# A nanobody against a BolA family regulator

We start with a nanobody, 115 residues long, modelled against a BolA family transcriptional regulator from Pseudomonadota.

Target sequence: MLEKIKTILTENFNPTHLEVEDDSYRHRNHAGAKEHGGGHYNVIVVSHKFEGLNSLKRHRLVNAALKGDFESNAIHALAIKAHTPDEWSQHNKPLEG

Starting nanobody: EVQLVESGGGLVQTGDSLRLSCAASGSISFIFMMAWFRQAPGKQRELVARVFSDGDTKYADFAKVRFTISRDTAKQTVYLQMSSLRPEDTAVYYCAVLDVDGMYWGQGTQVTVSS

Folding the sequences together gives this model.
């Protein structure tokens, strides 16, 4: 599932930076109950294609690209961080040297 | 809702050219990307080319030389110009659109290339 999400996001957004994490373990029921019918994923997508788009539109586009996987229950929940490269540079400043 | 209508497919000879068209209509919010996919018999559907709302394009390796994607924003139409067609290009070609409300697919148009 991770590779499918990465492929879809790469094809649709041509990102300069992409992180996809399966976070299903942290969202399981208490006492180690089995996970829900689909996975929980954290996504960071950094793309020039988000320039000029507000945060709501970016999230809607990411969800729209993965709509089939939500409908098939392959994805239960998706936490999205969608940035432009400029925003990412501000958020994730390099070490001062 | 976005509706997609493909046209331009058909039976052609090796070496011929074809131009596929796909017109988007209906309740369009914001088309971020338009694309062509194809599916040959017994194979999985594969990306051919895409064009983004900023005009940027990207191609699968097999398409880079022989195929050109383009867009008429006024008509909400995407085109695929295919040149030097080969029997291996035989497939159903699907139009796809990523809108903020969802990803939409056309019904497909058959392209058959004979030797």

Numbering runs sequentially along each chain, with no antibody scheme. Nothing here is measured: every structure and every effect on binding is a computational prediction.

The nanobody sits on a mostly helical surface. In CDR1, F30 lies against target L53 and K57, and F32 against target F13, K49, L53 and L61. In CDR3, L98 covers target N12, F13, L61, A64 and A65, V100 meets target K57, R60 and L61, and D101 forms a salt bridge with target R60.

In CDR2, R50 hydrogen-bonds to the backbone of target E11, a residue that framework L47 also touches. F52 rests on target N12 and K49, D54 and D56 both pair with that lysine, and K58 hydrogen-bonds to target N14.

Each variant is built on the current lead, the best design so far, and compared with it.

## F52W/V100I

We begin with two mutations that enlarge side chains: F52 lies on target N12 and K49, and V100 on target K57, R60 and L61. The pair is predicted to be beneficial and becomes the current lead.

W52 hydrogen-bonds to the backbone of target N12 and packs against N14 and K49, while I100 keeps the valine's partners. Tryptophan offers a ring NH that phenylalanine lacks, which may help, but this variant cannot separate the two mutations.

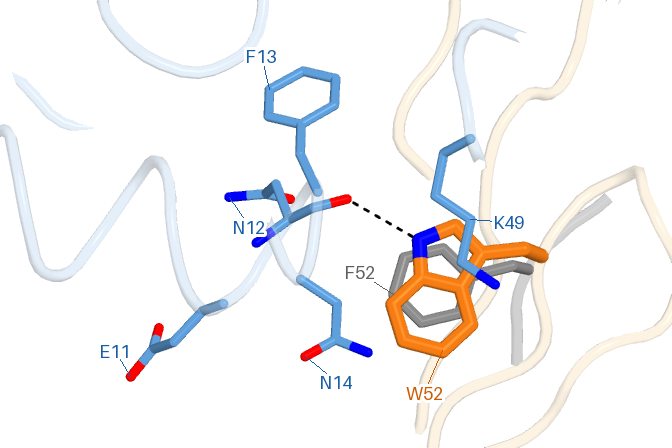
F52W beside target E11, N12, F13, N14 and K49, with the old side chain in gray, the new one in orange and target residues in blue. In every panel, a dashed line is a polar contact in that particular model; some don't hold up in repeat predictions, and the text doesn't count them.

## R50Y

R50 lies along target E11 and hydrogen-bonds to its backbone. With tyrosine here, computed binding goes down sharply.

The model finds no reliable pose, so we have no new contacts to inspect. Perhaps a rigid, bulky ring cannot fit where a flexible chain can.

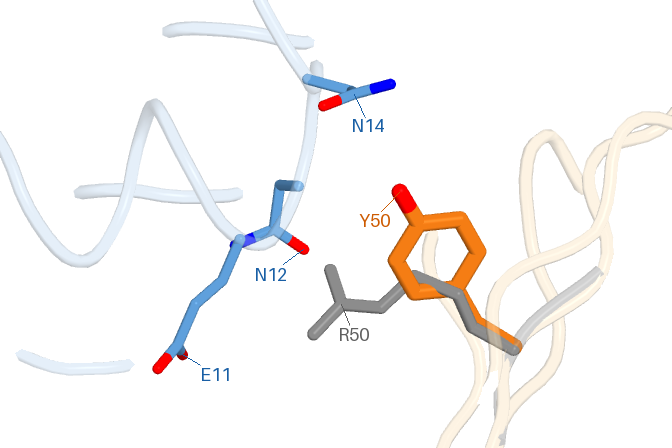
R50Y overlaid on the earlier pose, near target E11, N12 and N14.

## D54A

D54 forms a salt bridge with target K49, and alanine removes its carboxylate. The variant is far less likely to bind, by the model.

No convincing complex emerges. Although the nanobody still has D56, one aspartate apparently cannot stand in for the pair.

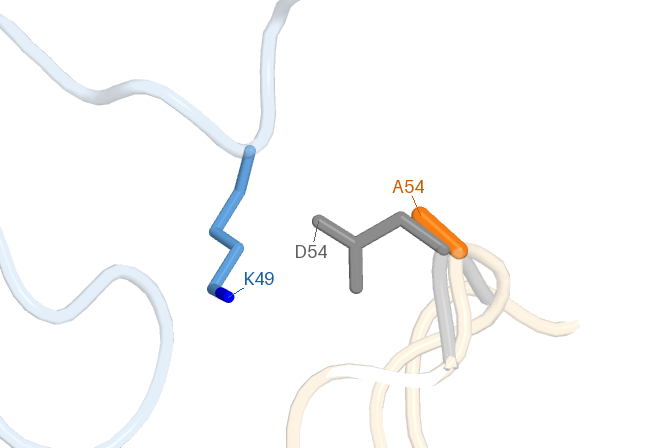
D54A superimposed on the earlier pose, with target K49.

## L98N

L98 sits centrally, against target N12, F13, L61, A64 and A65. Asparagine, similar in size but polar, makes a much poorer predicted binder.

The pose becomes uncertain. An amide buried on this largely nonpolar patch would probably give up water without finding enough hydrogen bonds in return.

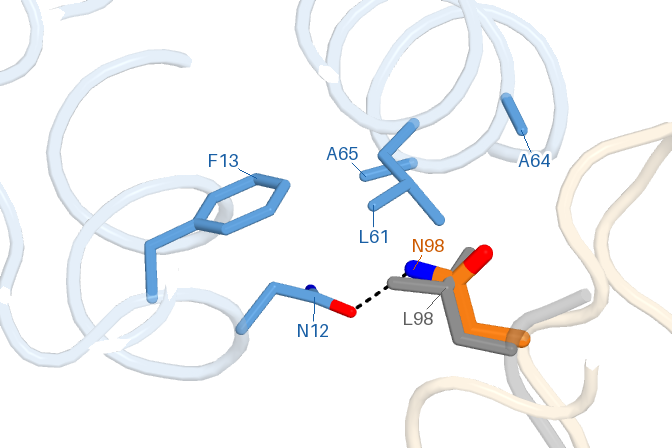
L98N among target N12, F13, L61, A64 and A65.

## F32W/I100M

Here F32 contacts target F13, K49 and L61, and I100 contacts target K57, R60 and L61. Replacing both is predicted to be deleterious.

W32 adds a hydrogen bond to the backbone of target N12 and reaches L53, while M100 keeps the same neighbours. Elsewhere, the nanobody's F30 loses target L53. The larger ring may displace it, or methionine's flexibility may carry a cost. Either way, a new hydrogen bond does not guarantee a gain.

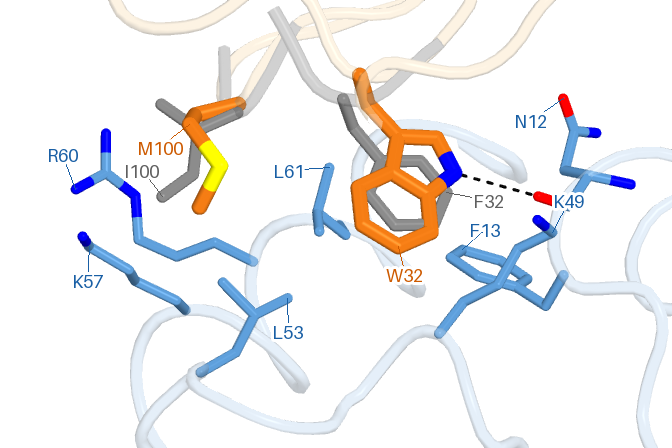
F32W/I100M with target N12, F13, K49, L53, K57, R60 and L61.

## I100Q

I100 rests against target K57, R60 and L61. Glutamine in its place is far inferior by the score, and the model cannot settle on a pose.

Lysine and arginine have charged tips but long hydrocarbon stems. Together with the target's leucine, those stems plausibly form a surface that prefers a nonpolar partner.

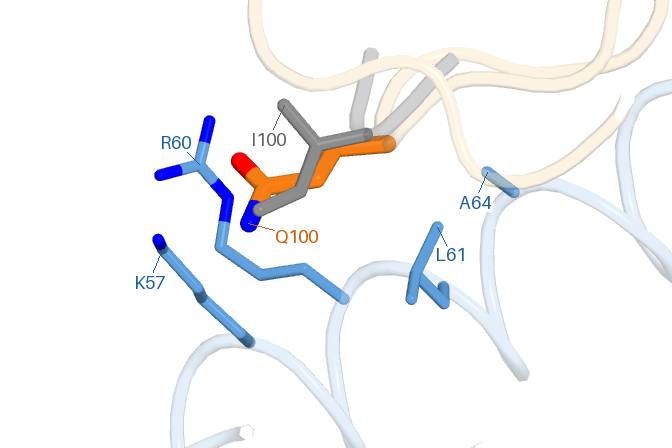
I100Q placed on the earlier pose, beside target K57, R60, L61 and A64.

## W52E

W52 hydrogen-bonds to the backbone of target N12 and lies against N14 and K49. Glutamate puts a negative charge near that lysine. Computed binding falls steeply.

There is no trustworthy pose. The likely problem is that a carboxylate supplies neither the broad ring nor the hydrogen-bond donor.

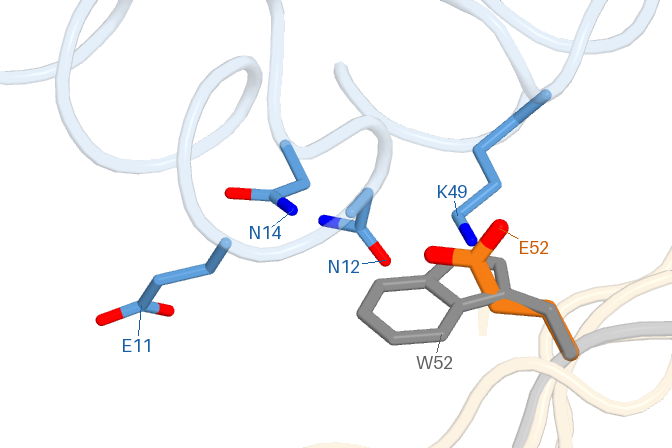
W52E overlaid on the earlier pose, with target E11, N12, N14 and K49.

## K58Q

In the current lead, K58 only grazes target N14. Glutamine keeps the position polar and removes its charge. By the model, this variant is much less likely to bind.

It yields no dependable pose, and so faint a contact does not explain so large an effect.

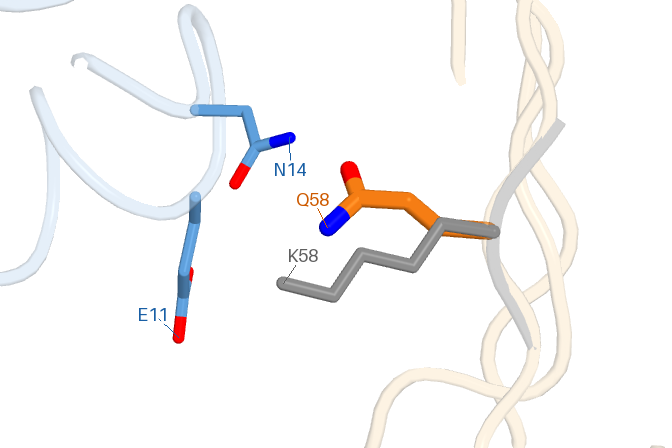
K58Q superimposed on the earlier pose, near target E11 and N14.

## M103N

M103, in CDR3, brushes target N12 and A64. The change to asparagine is superior by the score, and we carry it forward alongside W52 and I100.

N103 itself makes only light contact with target A64 and A65, but the nanobody's R50 gains a salt bridge with target E11. A small polar residue may suit this edge of the interface and let the rest settle differently.

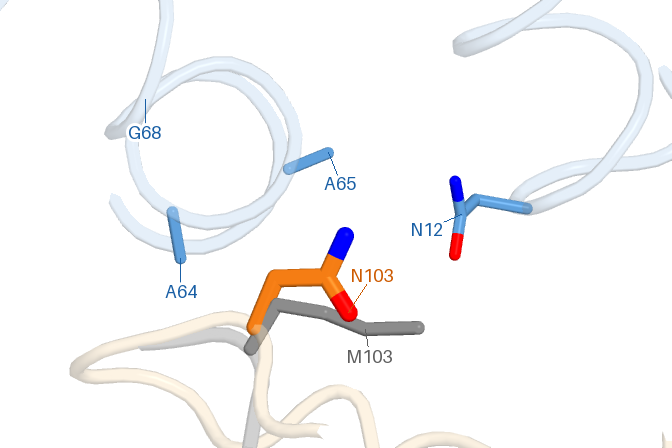
M103N beside target N12, A64, A65 and G68.

## I28L

I28, in CDR1, has no lasting contact with the target. Exchanging it for leucine is predicted to be neutral, so the current lead stays.

L28 also stays clear of the target, which probably explains the indifference. The nanobody's L98 loses its contact with target L61, at no evident cost.

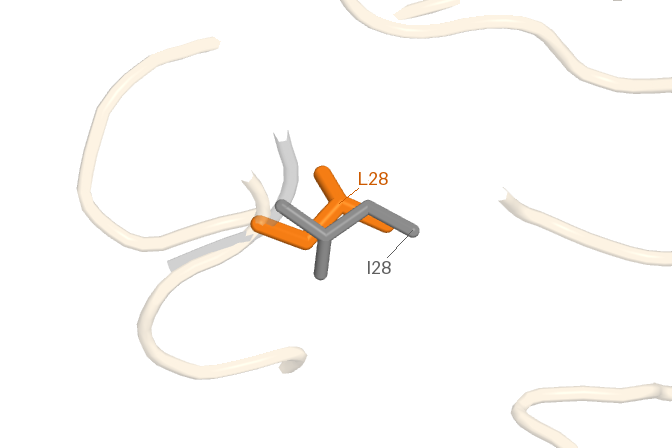
I28L, with no target residue close enough to draw.

## W52F

W52 touches target N12, N14 and K49 and hydrogen-bonds to the N12 backbone. Restoring phenylalanine, with I100 and N103 retained, gives a far poorer predicted binder.

F52 still lies on target N12 and K49, but the hydrogen bond and the N14 contact are gone. This isolates tryptophan's contribution in the current lead and suggests that its NH, its wider ring or both matter.

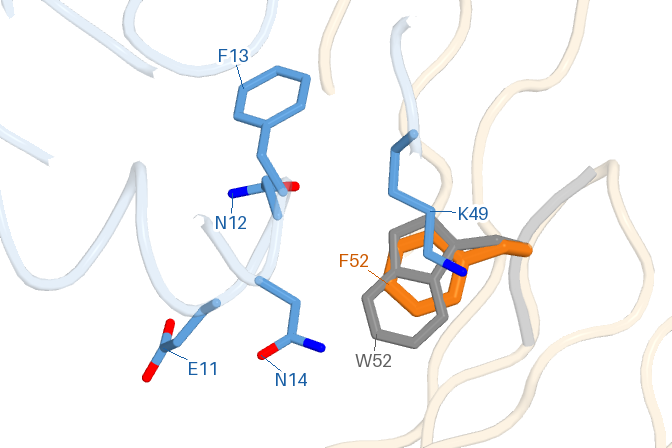
W52F with target E11, N12, F13, N14 and K49.

## D54F/I100R

D54 pairs with target K49, while I100 lies on target K57, R60 and L61. Together, these mutations are predicted to be strongly deleterious.

No credible pose is found. Phenylalanine cannot form the salt bridge, and arginine brings positive charge to an already positive patch. Either could be responsible.

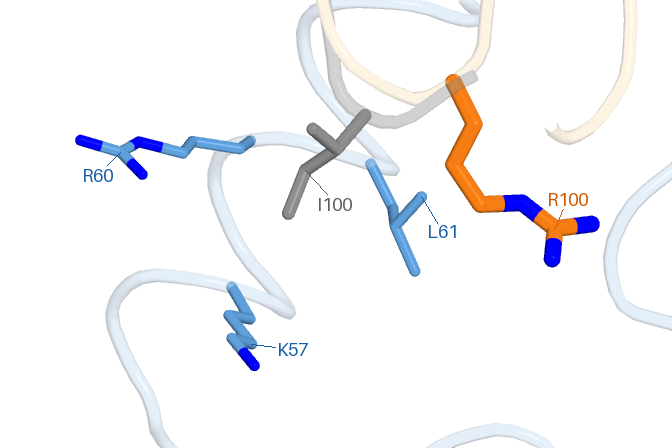
I100R beside target K57, R60 and L61.

## L98A

We return to L98, which spans target N12, F13, L61, A64 and A65. Alanine keeps the position nonpolar and shortens it. Computed binding drops a long way.

The placement is unreliable. Taken with L98N, this suggests that the patch needs enough bulk to fill it as well as nonpolar character.

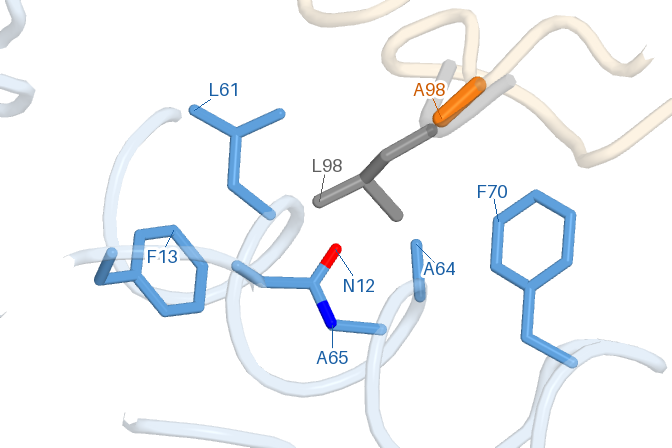
L98A among target N12, F13, L61, A64, A65 and F70.

## L98I/G102L

This variant swaps L98, on that same patch, for its isomer, and adds a side chain at G102, which skims target A64 and K67. It is far inferior by the score, with no well-defined pose.

Isoleucine branches closer to the backbone and may fit badly. Equally, replacing glycine may crowd the target or strain CDR3, and we cannot tell these explanations apart.

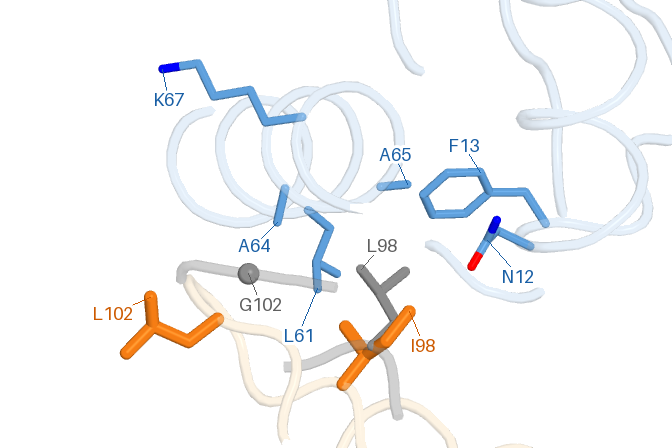
L98I/G102L with target N12, F13, L61, A64, A65 and K67.

## F30Y/Y104V

F30 rests on target L53, and Y104 lightly touches target K67. With tyrosine and valine in their respective places, we get a poorer predicted binder.

Y30 keeps the L53 contact, V104 makes no steady contact, and the nanobody's L98 loses target L61. That last loss also accompanies the neutral I28L, so the contacts give no clear explanation.

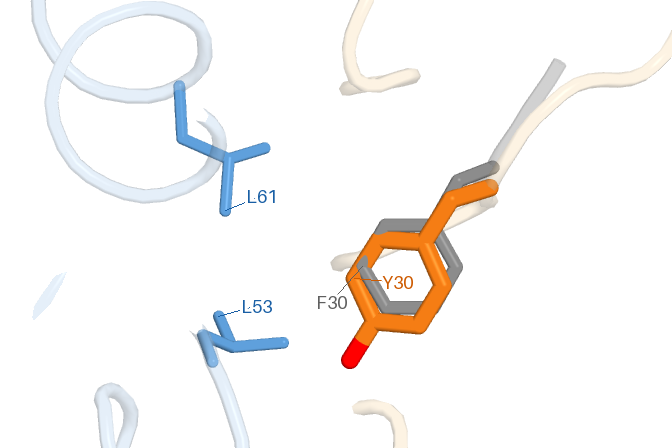
F30Y near target L53 and L61.

## R50N

R50 now holds target E11 through packing, a backbone hydrogen bond and a salt bridge. Asparagine is shorter and uncharged. Computed binding goes up, and this variant becomes the current lead.

N50 gives up the salt bridge and packing but keeps the hydrogen bond. Elsewhere, framework F37 meets target E11, K58 packs against target N14, and N103 hydrogen-bonds to the backbone of target A65. A compact donor seems to allow closer seating, which would also fit the poor result with bulky tyrosine.

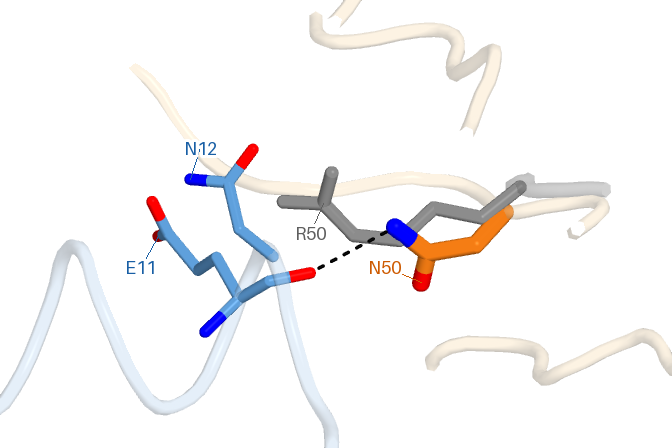
R50N beside target E11 and N12.

## K58H

In the current lead, K58 both touches and hydrogen-bonds to target N14. With histidine, the nanobody is far less likely to bind, by the model.

It adopts a different pose, in which H58 lies against target E71 and hydrogen-bonds to its backbone. Both histidine and glutamine are shorter than lysine and lack its dependable positive charge, so reach or charge may help hold the original arrangement.

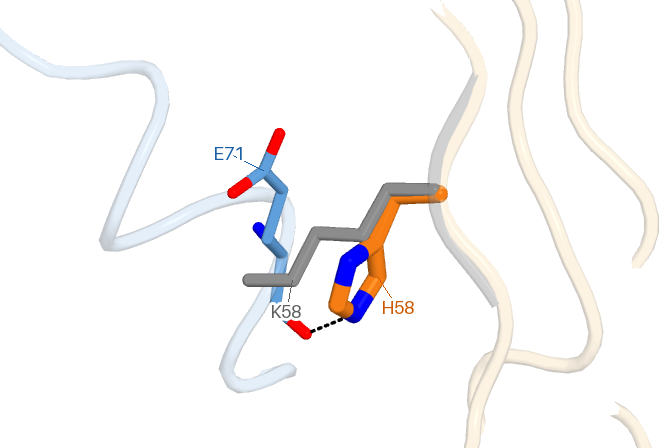
K58H near target E71, with the old binder overlaid on the variant's pose.

## I28L, with N50 present

I28 still has no steady partner on the target. Leucine, now tried in the N50 background, leaves computed binding essentially unchanged, and we keep isoleucine.

L28 again makes no lasting contact, as we might expect for a conservative swap outside the interface.

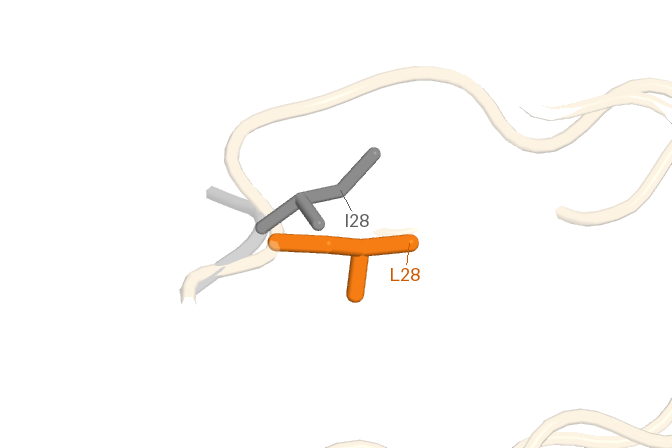
I28L, with no target residue within drawing range.

## F32L/D56S

F32 contacts target F13, K49, L53 and L61, while D56 lies against target K49 and forms a salt bridge with it. This pair of mutations is predicted to be highly deleterious.

The model gives no reliable complex. Reduced ring packing and the missing charge are both plausible causes, and neither is tested alone.

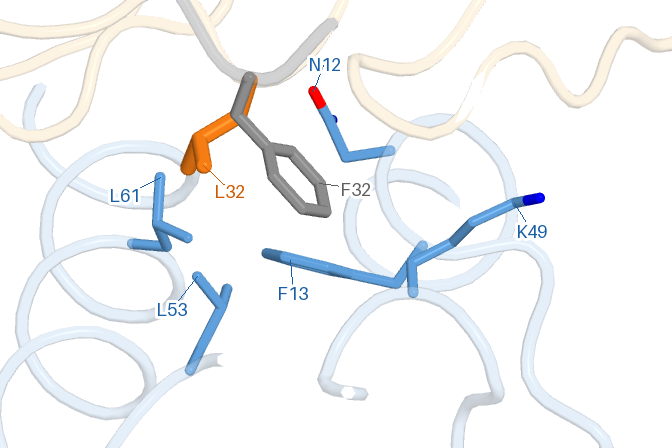
F32L superimposed on the earlier pose, with target N12, F13, K49, L53 and L61.

## The resulting design

The best design overall carries R50N/F52W/V100I/M103N. It is a far better predicted binder than the starting nanobody, though confidence in its interface is only moderate.

Its sequence: EVQLVESGGGLVQTGDSLRLSCAASGSISFIFMMAWFRQAPGKQRELVANVWSDGDTKYADFAKVRFTISRDTAKQTVYLQMSSLRPEDTAVYYCAVLDIDGNYWGQGTQVTVSS

In this model, N103 rests on target A65 and hydrogen-bonds to the backbones of A64 and A65, and the nanobody's M33 touches target N12.

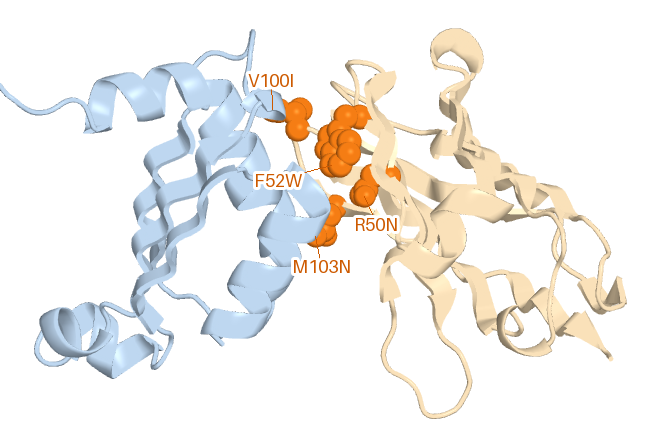
The whole final complex, with the target in pale blue, the binder in pale orange and side chains that differ from the start as orange spheres.

## What this target wants from a binder

The predictions favor a well-filled nonpolar centre. On the binder, that means leucine at 98 over target F13, L61, A64 and A65, and a nonpolar residue such as isoleucine at 100 against target K57, R60 and L61. Phenylalanines at 30 and 32 complete this surface, although they are only ever changed alongside other mutations.

Around that centre, the model prefers side chains that hydrogen-bond to the target's backbone: asparagine at 50 for E11, tryptophan at 52 for N12, and asparagine at 103 for A65. It also favors lysine at 58, beside target N14, and aspartate at 54, facing target K49. The binder's D56 and D101 add salt bridges to target K49 and R60 respectively, but their individual value is untested.

The predictions argue against shrinking position 98, putting polar residues at 98 or 100, placing tyrosine at 50, or giving up W52, D54 or K58. They also caution against judging a residue by its own contacts, since asparagine at 50 does less directly than arginine and still gives the better predicted binder.